The target was a rubrerythrin diiron-binding domain-containing protein, or possibly a single domain of it.

Target sequence: MTVNESKFIIQKLIKYSMEELEMAEHYQKMMAHMEDSSAFSKFKEFANQELAHHEYDFSMAMSMAQKLKDENEIADVDEFINGIYKQNQTHWKEKIVWKIANAKPKTSR

The binder was a nanobody (VHH), numbered here sequentially along its chain rather than by an antibody scheme.

Starting binder sequence: EVQLVESGGGLVQAGESLRLSCAASGSLSSMVYQGWYRQPPGKQREGVAAIGRLGLAFYAESVKGRFAISKANAKNTVYLQMNSLRPEDTAVYYCKVQLTSSDYWGQGTQVTVSS

Predicted structure:
């Protein structure tokens, strides 16, 4: 695989991983609006599925990025890899994970 | 069905360390995260640390830099290394396994940090 082919695939995996994280946050926010316990549980399930997909795509992107760096010692590759590492949204991920864990169905009277 | 075995709690002095372990077994193919929550005296349960199936780790802000979560991939066992313990870390610590559609909680282990 060429350097440019690797960069393209890594960028796609990062893009997919961020879209999955956004969807996880979307489902997590919907949980707070659910009075029905079945609907609450389904949105929690969807949020967790998106988090699992995110972890896979992000981890694969990081694995490929490390391989690209290990096999190529040129400034262009180093700059690309540093840009990829800066896209790690750790605080955003932690917020979603903790909000899912602490969520309760909407209380009705 | 998932079974959890917790160990490692106890009484320590401030500044000391403890290591908690949580071994999970059973139907774990849909596991997303395994981690630790704690309930301080008179307070609500709060998240401490979690680790994903592929090793991505997350921490509560209050424990970053002091606690470290790790896992033994082949055994579905998660460890929480708790360094530089403070009296405010006193709590019942619960292991949790999060599957896509359900979650399972351990029985809890007491950690007490005296000043």
């Amino acid at each position: 695989m060429t350097v440019n082919e690797s960069k393209f695939i890594i960028q796609k995996l990062i893009k997919y991983s961020m879209e999955e994280l956004e969807m996880a946050e979307h489902y997590q926010k919907m949980m707070a609006h659910m009075e029905d316990s079945s609907a609450f549980s389904k949105f929690k399930e969807f949020a967790n599925q998106e988090l699992a997909h995110h972890e896979y795509d992000f981890s694969m992107a990081m694995s490929m990025a490390q391989k690209l760096k290990d096999e190529n010692e040129i400034a262009d590759v180093d700059e690309f890899i540093n840009g990829i590492y800066k896209q790690n949204q750790t605080h955003w991920k932690e917020k979603i994970v903790w909000k899912i864990a602490n969520a309760k169905p909407k209380t009705s009277r | 069905e998932v079974q959890l075995v917790e160990s490692g709690g106890g009484l320590v002095q401030a500044g000391e360390s403890l290591r908690l372990s949580c071994a999970a077994s059973g139907s774990l193919s849909s596991m997303v995260y395994q981690g630790w929550y704690r309930q301080p005296p008179g307070k609500q349960r709060e998240g401490v640390a979690a680790i994903g199936r592929l090793g991505l780790a997350f921490y509560a802000e209050s424990v970053k830099g002091r606690f470290a979560i790790s896992k033994a991939n082949a055994k579905n066992t998660v460890y929480l290394q708790m360094n530089s313990l403070r009296p405010e870390d006193t709590a019942v610590y619960y292991c949790k396994v999060q599957l896509t559609s359900s979650d399972y909680w351990g029985q809890g282990t007491q950690v007490t940090v005296s000043s």

The site lay mainly on two helical stretches of the target, from Lys44 to Met62 and from Thr90 to Asn102. All structures and changes in binding described here were computed, not measured. Each mutant was made from the best design so far and compared with it.

## Mutant 1: S101P

The binder was modified through S101P in CDR3, and its predicted affinity fell sharply. Ser101 had rested against the target's Glu45, but with proline the complex could not be modelled with confidence. Proline restricts the backbone and removes its amide hydrogen, which may have distorted the loop. Ser101 was kept.

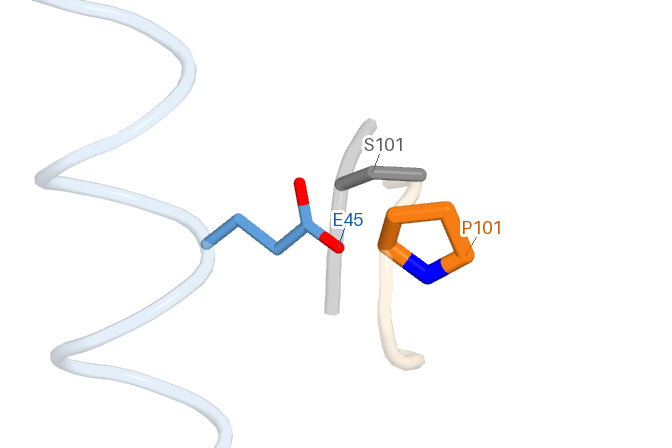
S101P beside the target's Glu45, with the old side chain in gray, the new one in orange and target residues in blue. Dashes in these pictures mark polar contacts in a single prediction; some don't hold up in repeat predictions, and the text doesn't count them.

## Mutant 2: L54S

For L54S in CDR2, binding was expected to rise. Leu54 had lain against the target's Glu55 and Tyr56. Serine kept the backbone hydrogen bond to Glu55, added a side-chain one and touched the target's Phe58 and Ser59.

The pose shifted too. The binder's Gly55 and Leu56 let go of Glu55, while its Tyr33 gained a hydrogen bond to that glutamate and its Val32 reached the target's Ala52. The smaller side chain probably allowed this new seating, and L54S was carried forward.

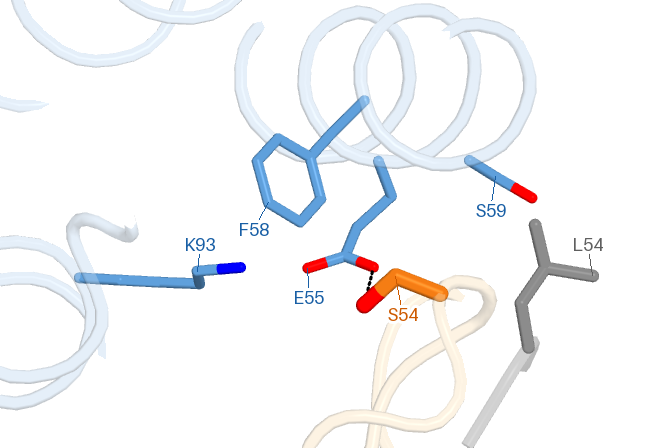
L54S with the target's Glu55, Phe58, Ser59 and Lys93, the old binder superimposed on the new pose.

## Mutant 3: L56M

L56M in CDR2 left predicted binding about level. Leucine had leaned on the target's Phe58, whereas the flexible methionine reached its Asn88, Thr90 and Lys93. The binder's Arg53 gained a hydrogen bond to the target's Ser59, and its Tyr33 lost the one to Glu55. These exchanges apparently balanced, and Leu56 stayed.

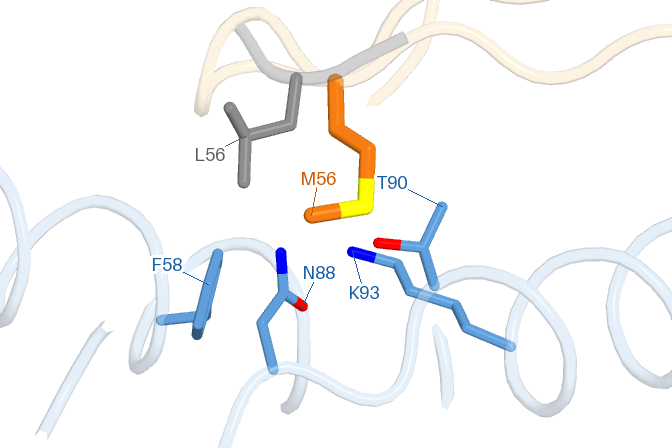
L56M with the target's Phe58, Asn88, Thr90 and Lys93.

## Mutant 4: G52M

The G52M mutant, altered in CDR2, showed rough parity with the best design so far in modelled binding. Glycine had only grazed the target's Glu55, and methionine settled against it. The binder's Tyr33 lost its Leu51 contact and its hydrogen bond to Glu55, but new contacts, including binder Leu56 with target Thr90 and binder Ser101 with target Glu45, may have compensated. Gly52 was retained.

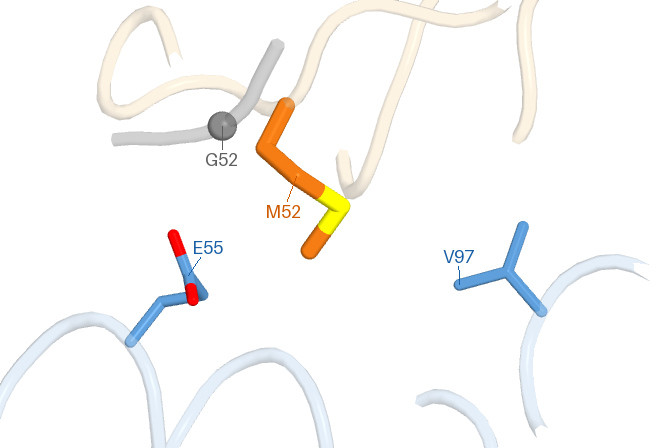
G52M near the target's Glu55 and Val97.

## Mutant 5: V32I

V32I in CDR1 was predicted to bind less well. Isoleucine kept valine's contacts with the target's Leu51 and Ala52 and added Asn48, but the binder's Phe58 lost touch with the target's Trp98. The extra methyl group may have nudged the binder enough to cost a more valuable aromatic contact. Val32 remained.

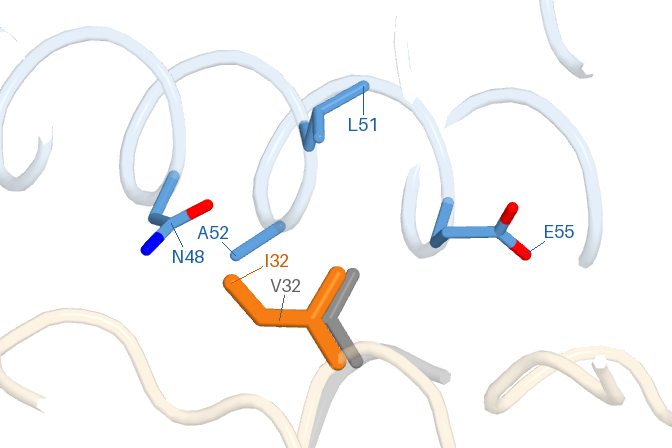
V32I with the target's Asn48, Leu51, Ala52 and Glu55.

## Mutant 6: T100I

For the binder carrying T100I in CDR3, predicted association was favored over that of the best design so far. Threonine had touched only the target's Gln49. Isoleucine kept that contact, extended to Ala52 and formed a backbone hydrogen bond to Asn48. Both side chains are beta-branched, but the larger, nonpolar one probably covered this part of the helix better. T100I was carried forward with L54S.

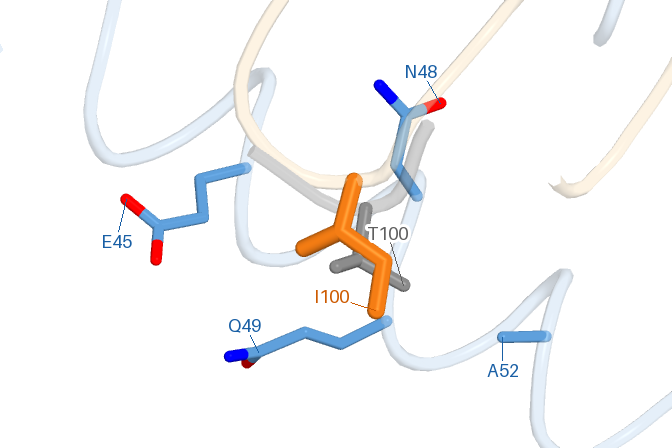
T100I with the target's Glu45, Asn48, Gln49 and Ala52.

## Mutant 7: S54P

With S54P in CDR2, computed affinity held steady. Proline lay against the target's Glu55 and Ser59 without serine's hydrogen bonds, and the binder's Arg53 also lost its backbone bond to Glu55. The binder's Leu56 gained contact with the target's Ser59, and its Ile100 traded Ala52 for Glu45. Compact size may therefore have mattered more at position 54 than the hydroxyl did. Ser54 stayed.

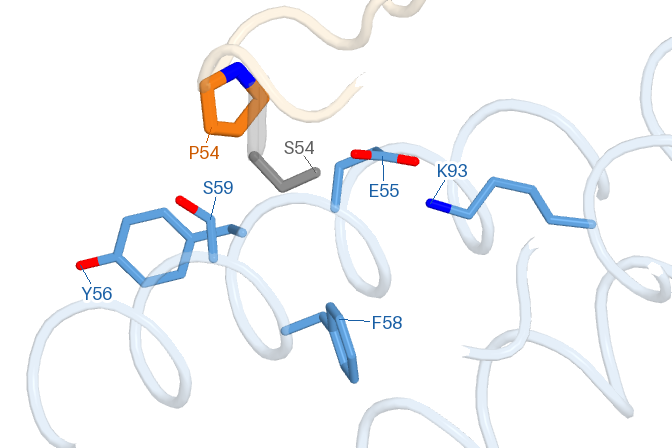
S54P with the target's Glu55, Tyr56, Phe58, Ser59 and Lys93.

## Mutant 8: Y33A

For Y33A in CDR1, binding was expected to drop steeply. Tyr33 had bridged both helical stretches of the target, touching Leu51, Glu55, Lys93 and Val97 and hydrogen bonding to Glu55. With alanine, no reliable binding arrangement emerged. A methyl group presumably could not fill the ring's central place in the interface, and Tyr33 was kept.

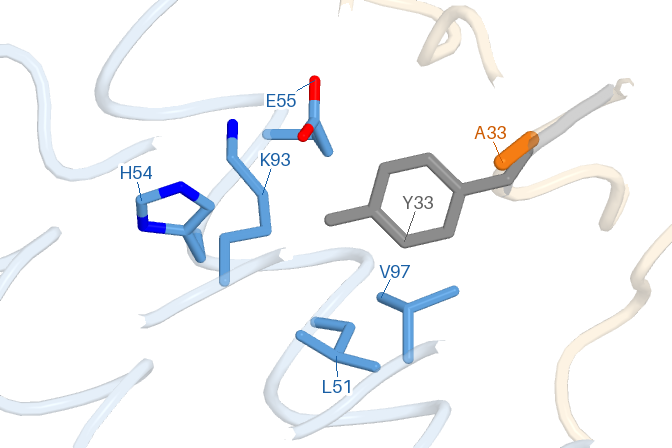
Y33A superimposed on the earlier design's pose, with the target's Leu51, His54, Glu55, Lys93 and Val97.

## Mutant 9: A57L

A57L in CDR2 brought predicted binding down. Alanine had just brushed the target's Thr90, and leucine found no lasting partner. Although the binder's Arg53 gained contact with Glu55, its Tyr33 lost Lys93, its Leu56 lost the target's Phe58, and its Leu99 lost a backbone hydrogen bond to Asn48. The added bulk seemed to unsettle other contacts, so Ala57 remained.

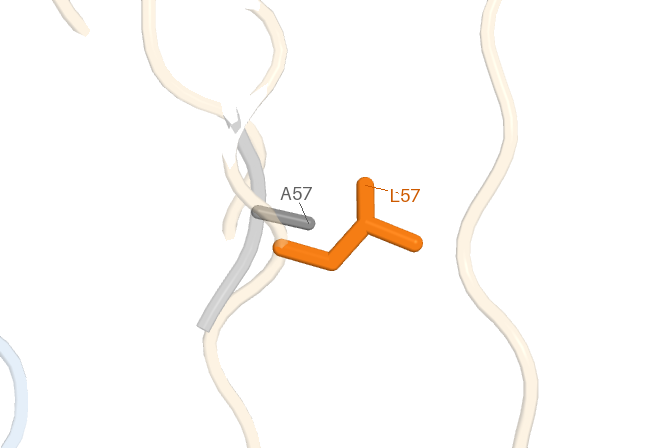
A57L, with no target residue close enough to be drawn.

## Mutant 10: G52Y

The G52Y mutant showed a large loss in modelled binding. Tyrosine pressed against the target's Glu55, which glycine had hardly reached, and the binder's Tyr33 lost both Leu51 and Glu55, hydrogen bond included. The rigid ring probably crowded Tyr33 in a way that flexible methionine could partly avoid. Gly52 was kept.

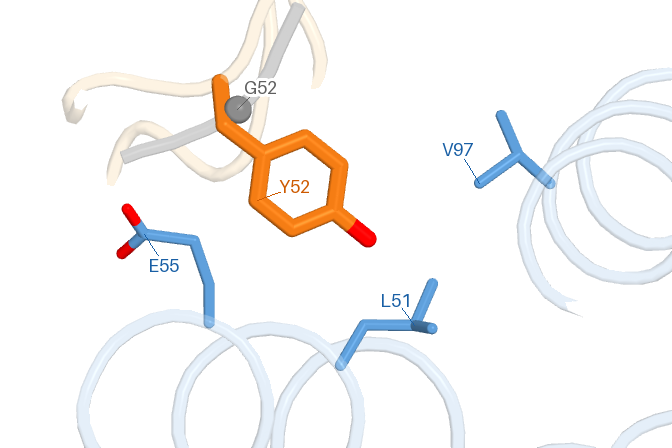
G52Y with the target's Leu51, Glu55 and Val97.

## Mutant 11: M31L

M31L in CDR1 was predicted to bind better. Neither methionine nor leucine made sustained contact with the target, and the only addition was between the binder's Arg53 and the target's Ser59. Leucine might have steadied the loop, but the contacts did little to explain the gain. M31L was carried forward with L54S and T100I.

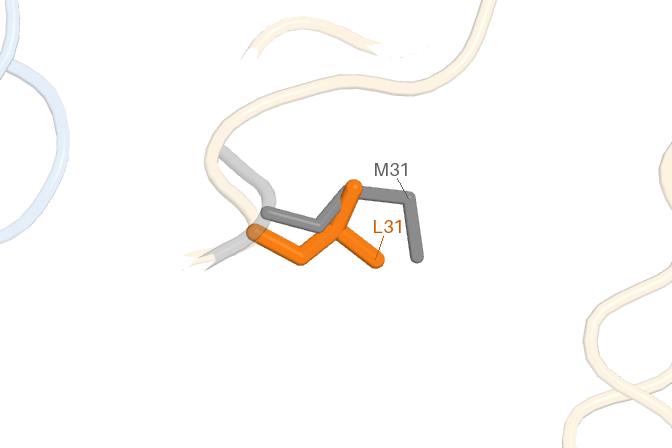
M31L, with no target residue within drawing distance.

## Mutant 12: S30T

For the binder carrying S30T in CDR1, predicted association was on par with the best design so far. Neither residue engaged the target steadily, and no contacts changed elsewhere, as suited a conservative swap outside the interface. Ser30 stayed.

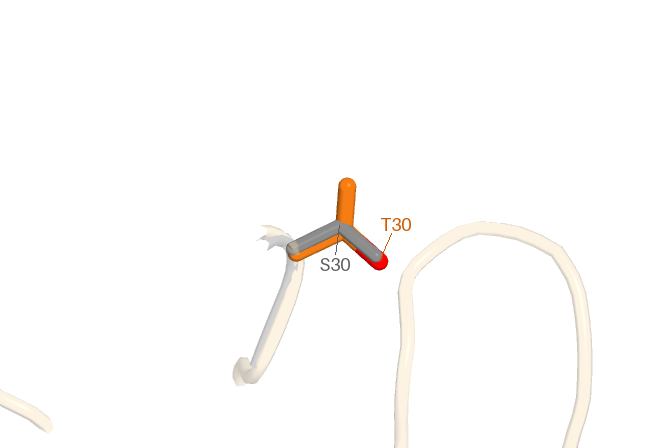
S30T, with no target residue near enough to be shown.

## Mutant 13: G52V

With G52V, computed affinity fell sharply. Valine pressed on the target's Glu55, and the binder's Tyr33 again lost its Leu51 contact and its hydrogen bond to Glu55. The binder's Lys96 also came near the like-charged Lys44 of the target. Methionine had cost the same Tyr33 contacts with no net penalty, so those losses alone did not explain the result. Branching near the backbone may have been harder to accommodate than a slender chain. Gly52 was retained.

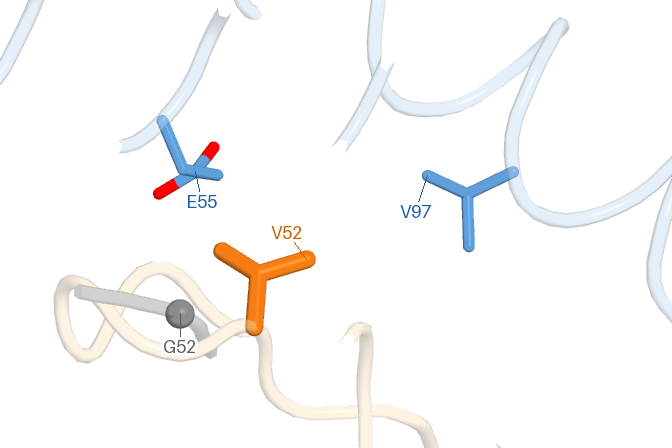
G52V near the target's Glu55 and Val97.

## Mutant 14: S54L

For S54L, which restored the original leucine, binding was expected to fall. Leucine returned to the target's Glu55 and Tyr56, and the binder's Gly55 and Leu56 regained their backbone bonds to Glu55. In exchange, serine's side-chain bond disappeared, the binder's Tyr33 left Glu55 and its Val32 left the target's Ala52. This reversal supported the idea that a compact residue allowed a better seating, and Ser54 stayed.

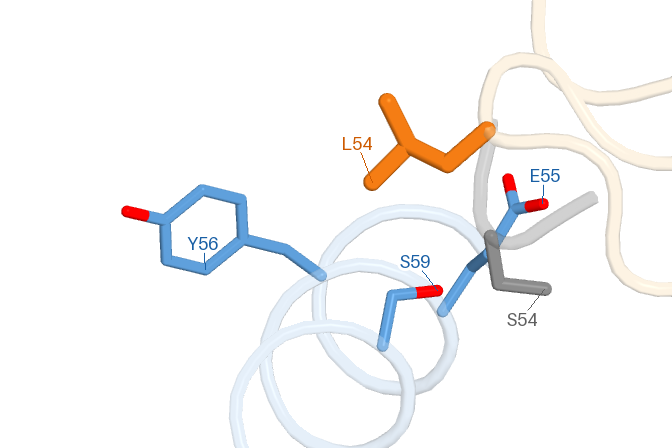
S54L with the target's Glu55, Tyr56 and Ser59, the old binder superimposed on the new pose.

## Mutant 15: F58R

F58R in CDR2 sent predicted binding far down. The binder's Phe58 had nestled among the target's Lys93, Glu94, Val97 and Trp98. Arginine kept Glu94 and Val97 and formed a salt bridge with Glu55, but lost Lys93 and Trp98, while the binder's Tyr33 lost Leu51 and Glu55. The new charge pair apparently could not replace the aromatic packing and may have competed with Tyr33. The phenylalanine was kept.

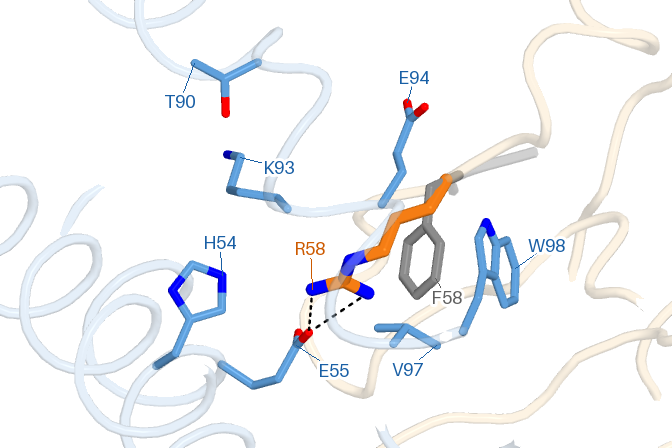
F58R with the target's His54, Glu55, Thr90, Lys93, Glu94, Val97 and Trp98.

## Mutant 16: Y33W

The Y33W mutant showed a large loss in modelled binding. Tryptophan kept the target's Val97 and reached Ala101, but gave up tyrosine's contacts with Leu51, Glu55 and Lys93. The binder's Tyr37 lost Ala101, and its Lys96 approached the target's like-charged Lys44. Since alanine had also fared poorly, the position seemed to need tyrosine's particular shape, perhaps along with its hydroxyl. Tyr33 remained.

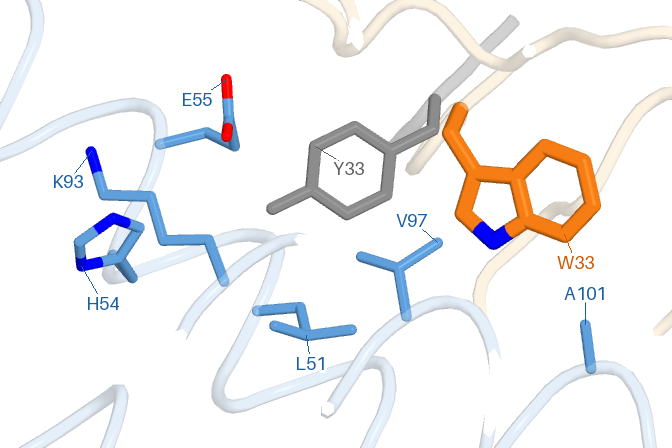
Y33W with the target's Leu51, His54, Glu55, Lys93, Val97 and Ala101.

## Mutant 17: F58N

F58N was predicted to bind far less well. With asparagine replacing the ring that had met the target's Lys93, Glu94, Val97 and Trp98, no convincing model of the complex was obtained. Short and polar, asparagine was probably a poor cover for the valine and tryptophan. Together with F58R, this suggested a need for nonpolar bulk, and the binder's Phe58 stayed.

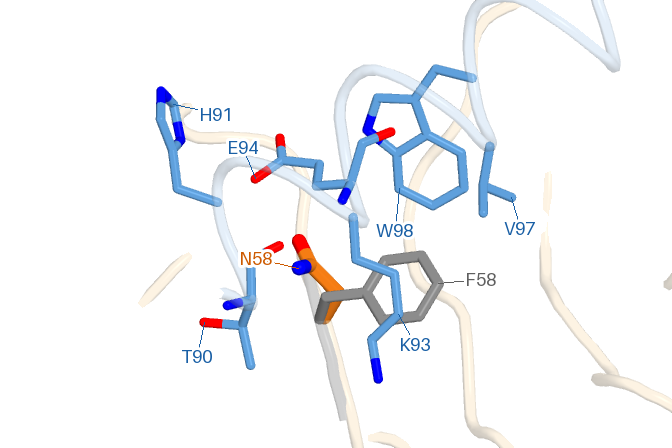
F58N superimposed on the earlier design's pose, with the target's Thr90, His91, Lys93, Glu94, Val97 and Trp98.

## Mutant 18: D103G

For the binder carrying D103G in CDR3, predicted association was strongly disfavored. Asp103 had formed a salt bridge with the target's Lys44, whereas glycine made no lasting contact. The binder's Gln98 lost its hydrogen bond to Asn48, and its Arg53 left the target's Tyr56 and Ser59. A new bond from binder Ser101 to target Glu45 did not compensate. Both the missing charge and a looser loop may have contributed, and Asp103 was kept.

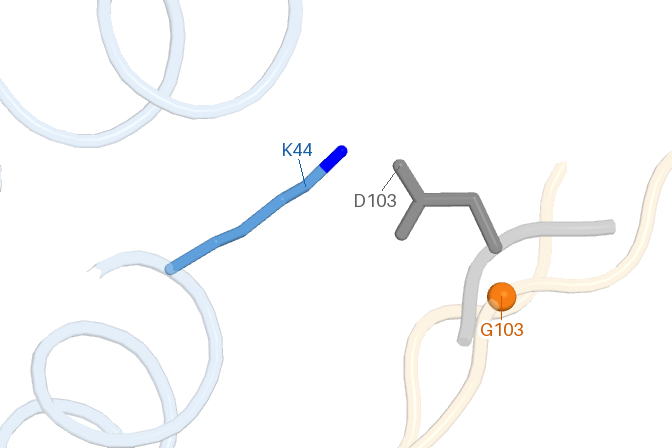
D103G beside the target's Lys44.

## The best design and what the predictions favored

The best design overall combined M31L, L54S and T100I. It was predicted to bind far better than the starting nanobody, although its modelled interface was only moderately certain.

Final binder sequence: EVQLVESGGGLVQAGESLRLSCAASGSLSSLVYQGWYRQPPGKQREGVAAIGRSGLAFYAESVKGRFAISKANAKNTVYLQMNSLRPEDTAVYYCKVQLISSDYWGQGTQVTVSS

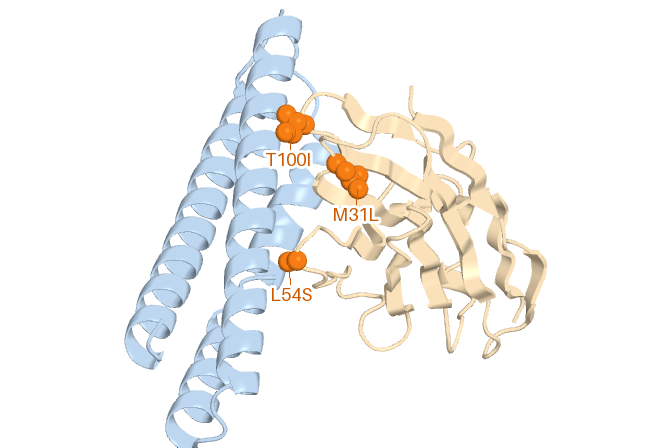
The whole final complex, with the target in pale blue, the binder in pale orange and the side chains that differ from the start as orange spheres.

The predictions favored a binder built around two aromatic side chains: Tyr33, spanning the target's Leu51, Glu55, Lys93 and Val97, and Phe58, covering Val97, Trp98 and their neighbors. Around the target's Glu55, they favored a compact serine or proline at binder position 54 and glycine at 52, where methionine was tolerated. In CDR3, they favored nonpolar Ile100 against the target's Gln49 and Ala52, and acidic Asp103 opposite Lys44. Leucine was preferred to methionine at binder position 31 for unclear reasons. The binder's Tyr37, Ala50 and Lys64 also met the target's Trp98, Ala101 or Glu94, but were never varied.

The predictions disfavored shrinking or enlarging the binder's Tyr33, making its Phe58 polar or charged, placing valine or tyrosine at 52, adding bulk at 32 or 57, returning leucine to 54, and putting proline at 101 or glycine at 103. New contacts were expected to help only when they did not come at the cost of more valuable ones.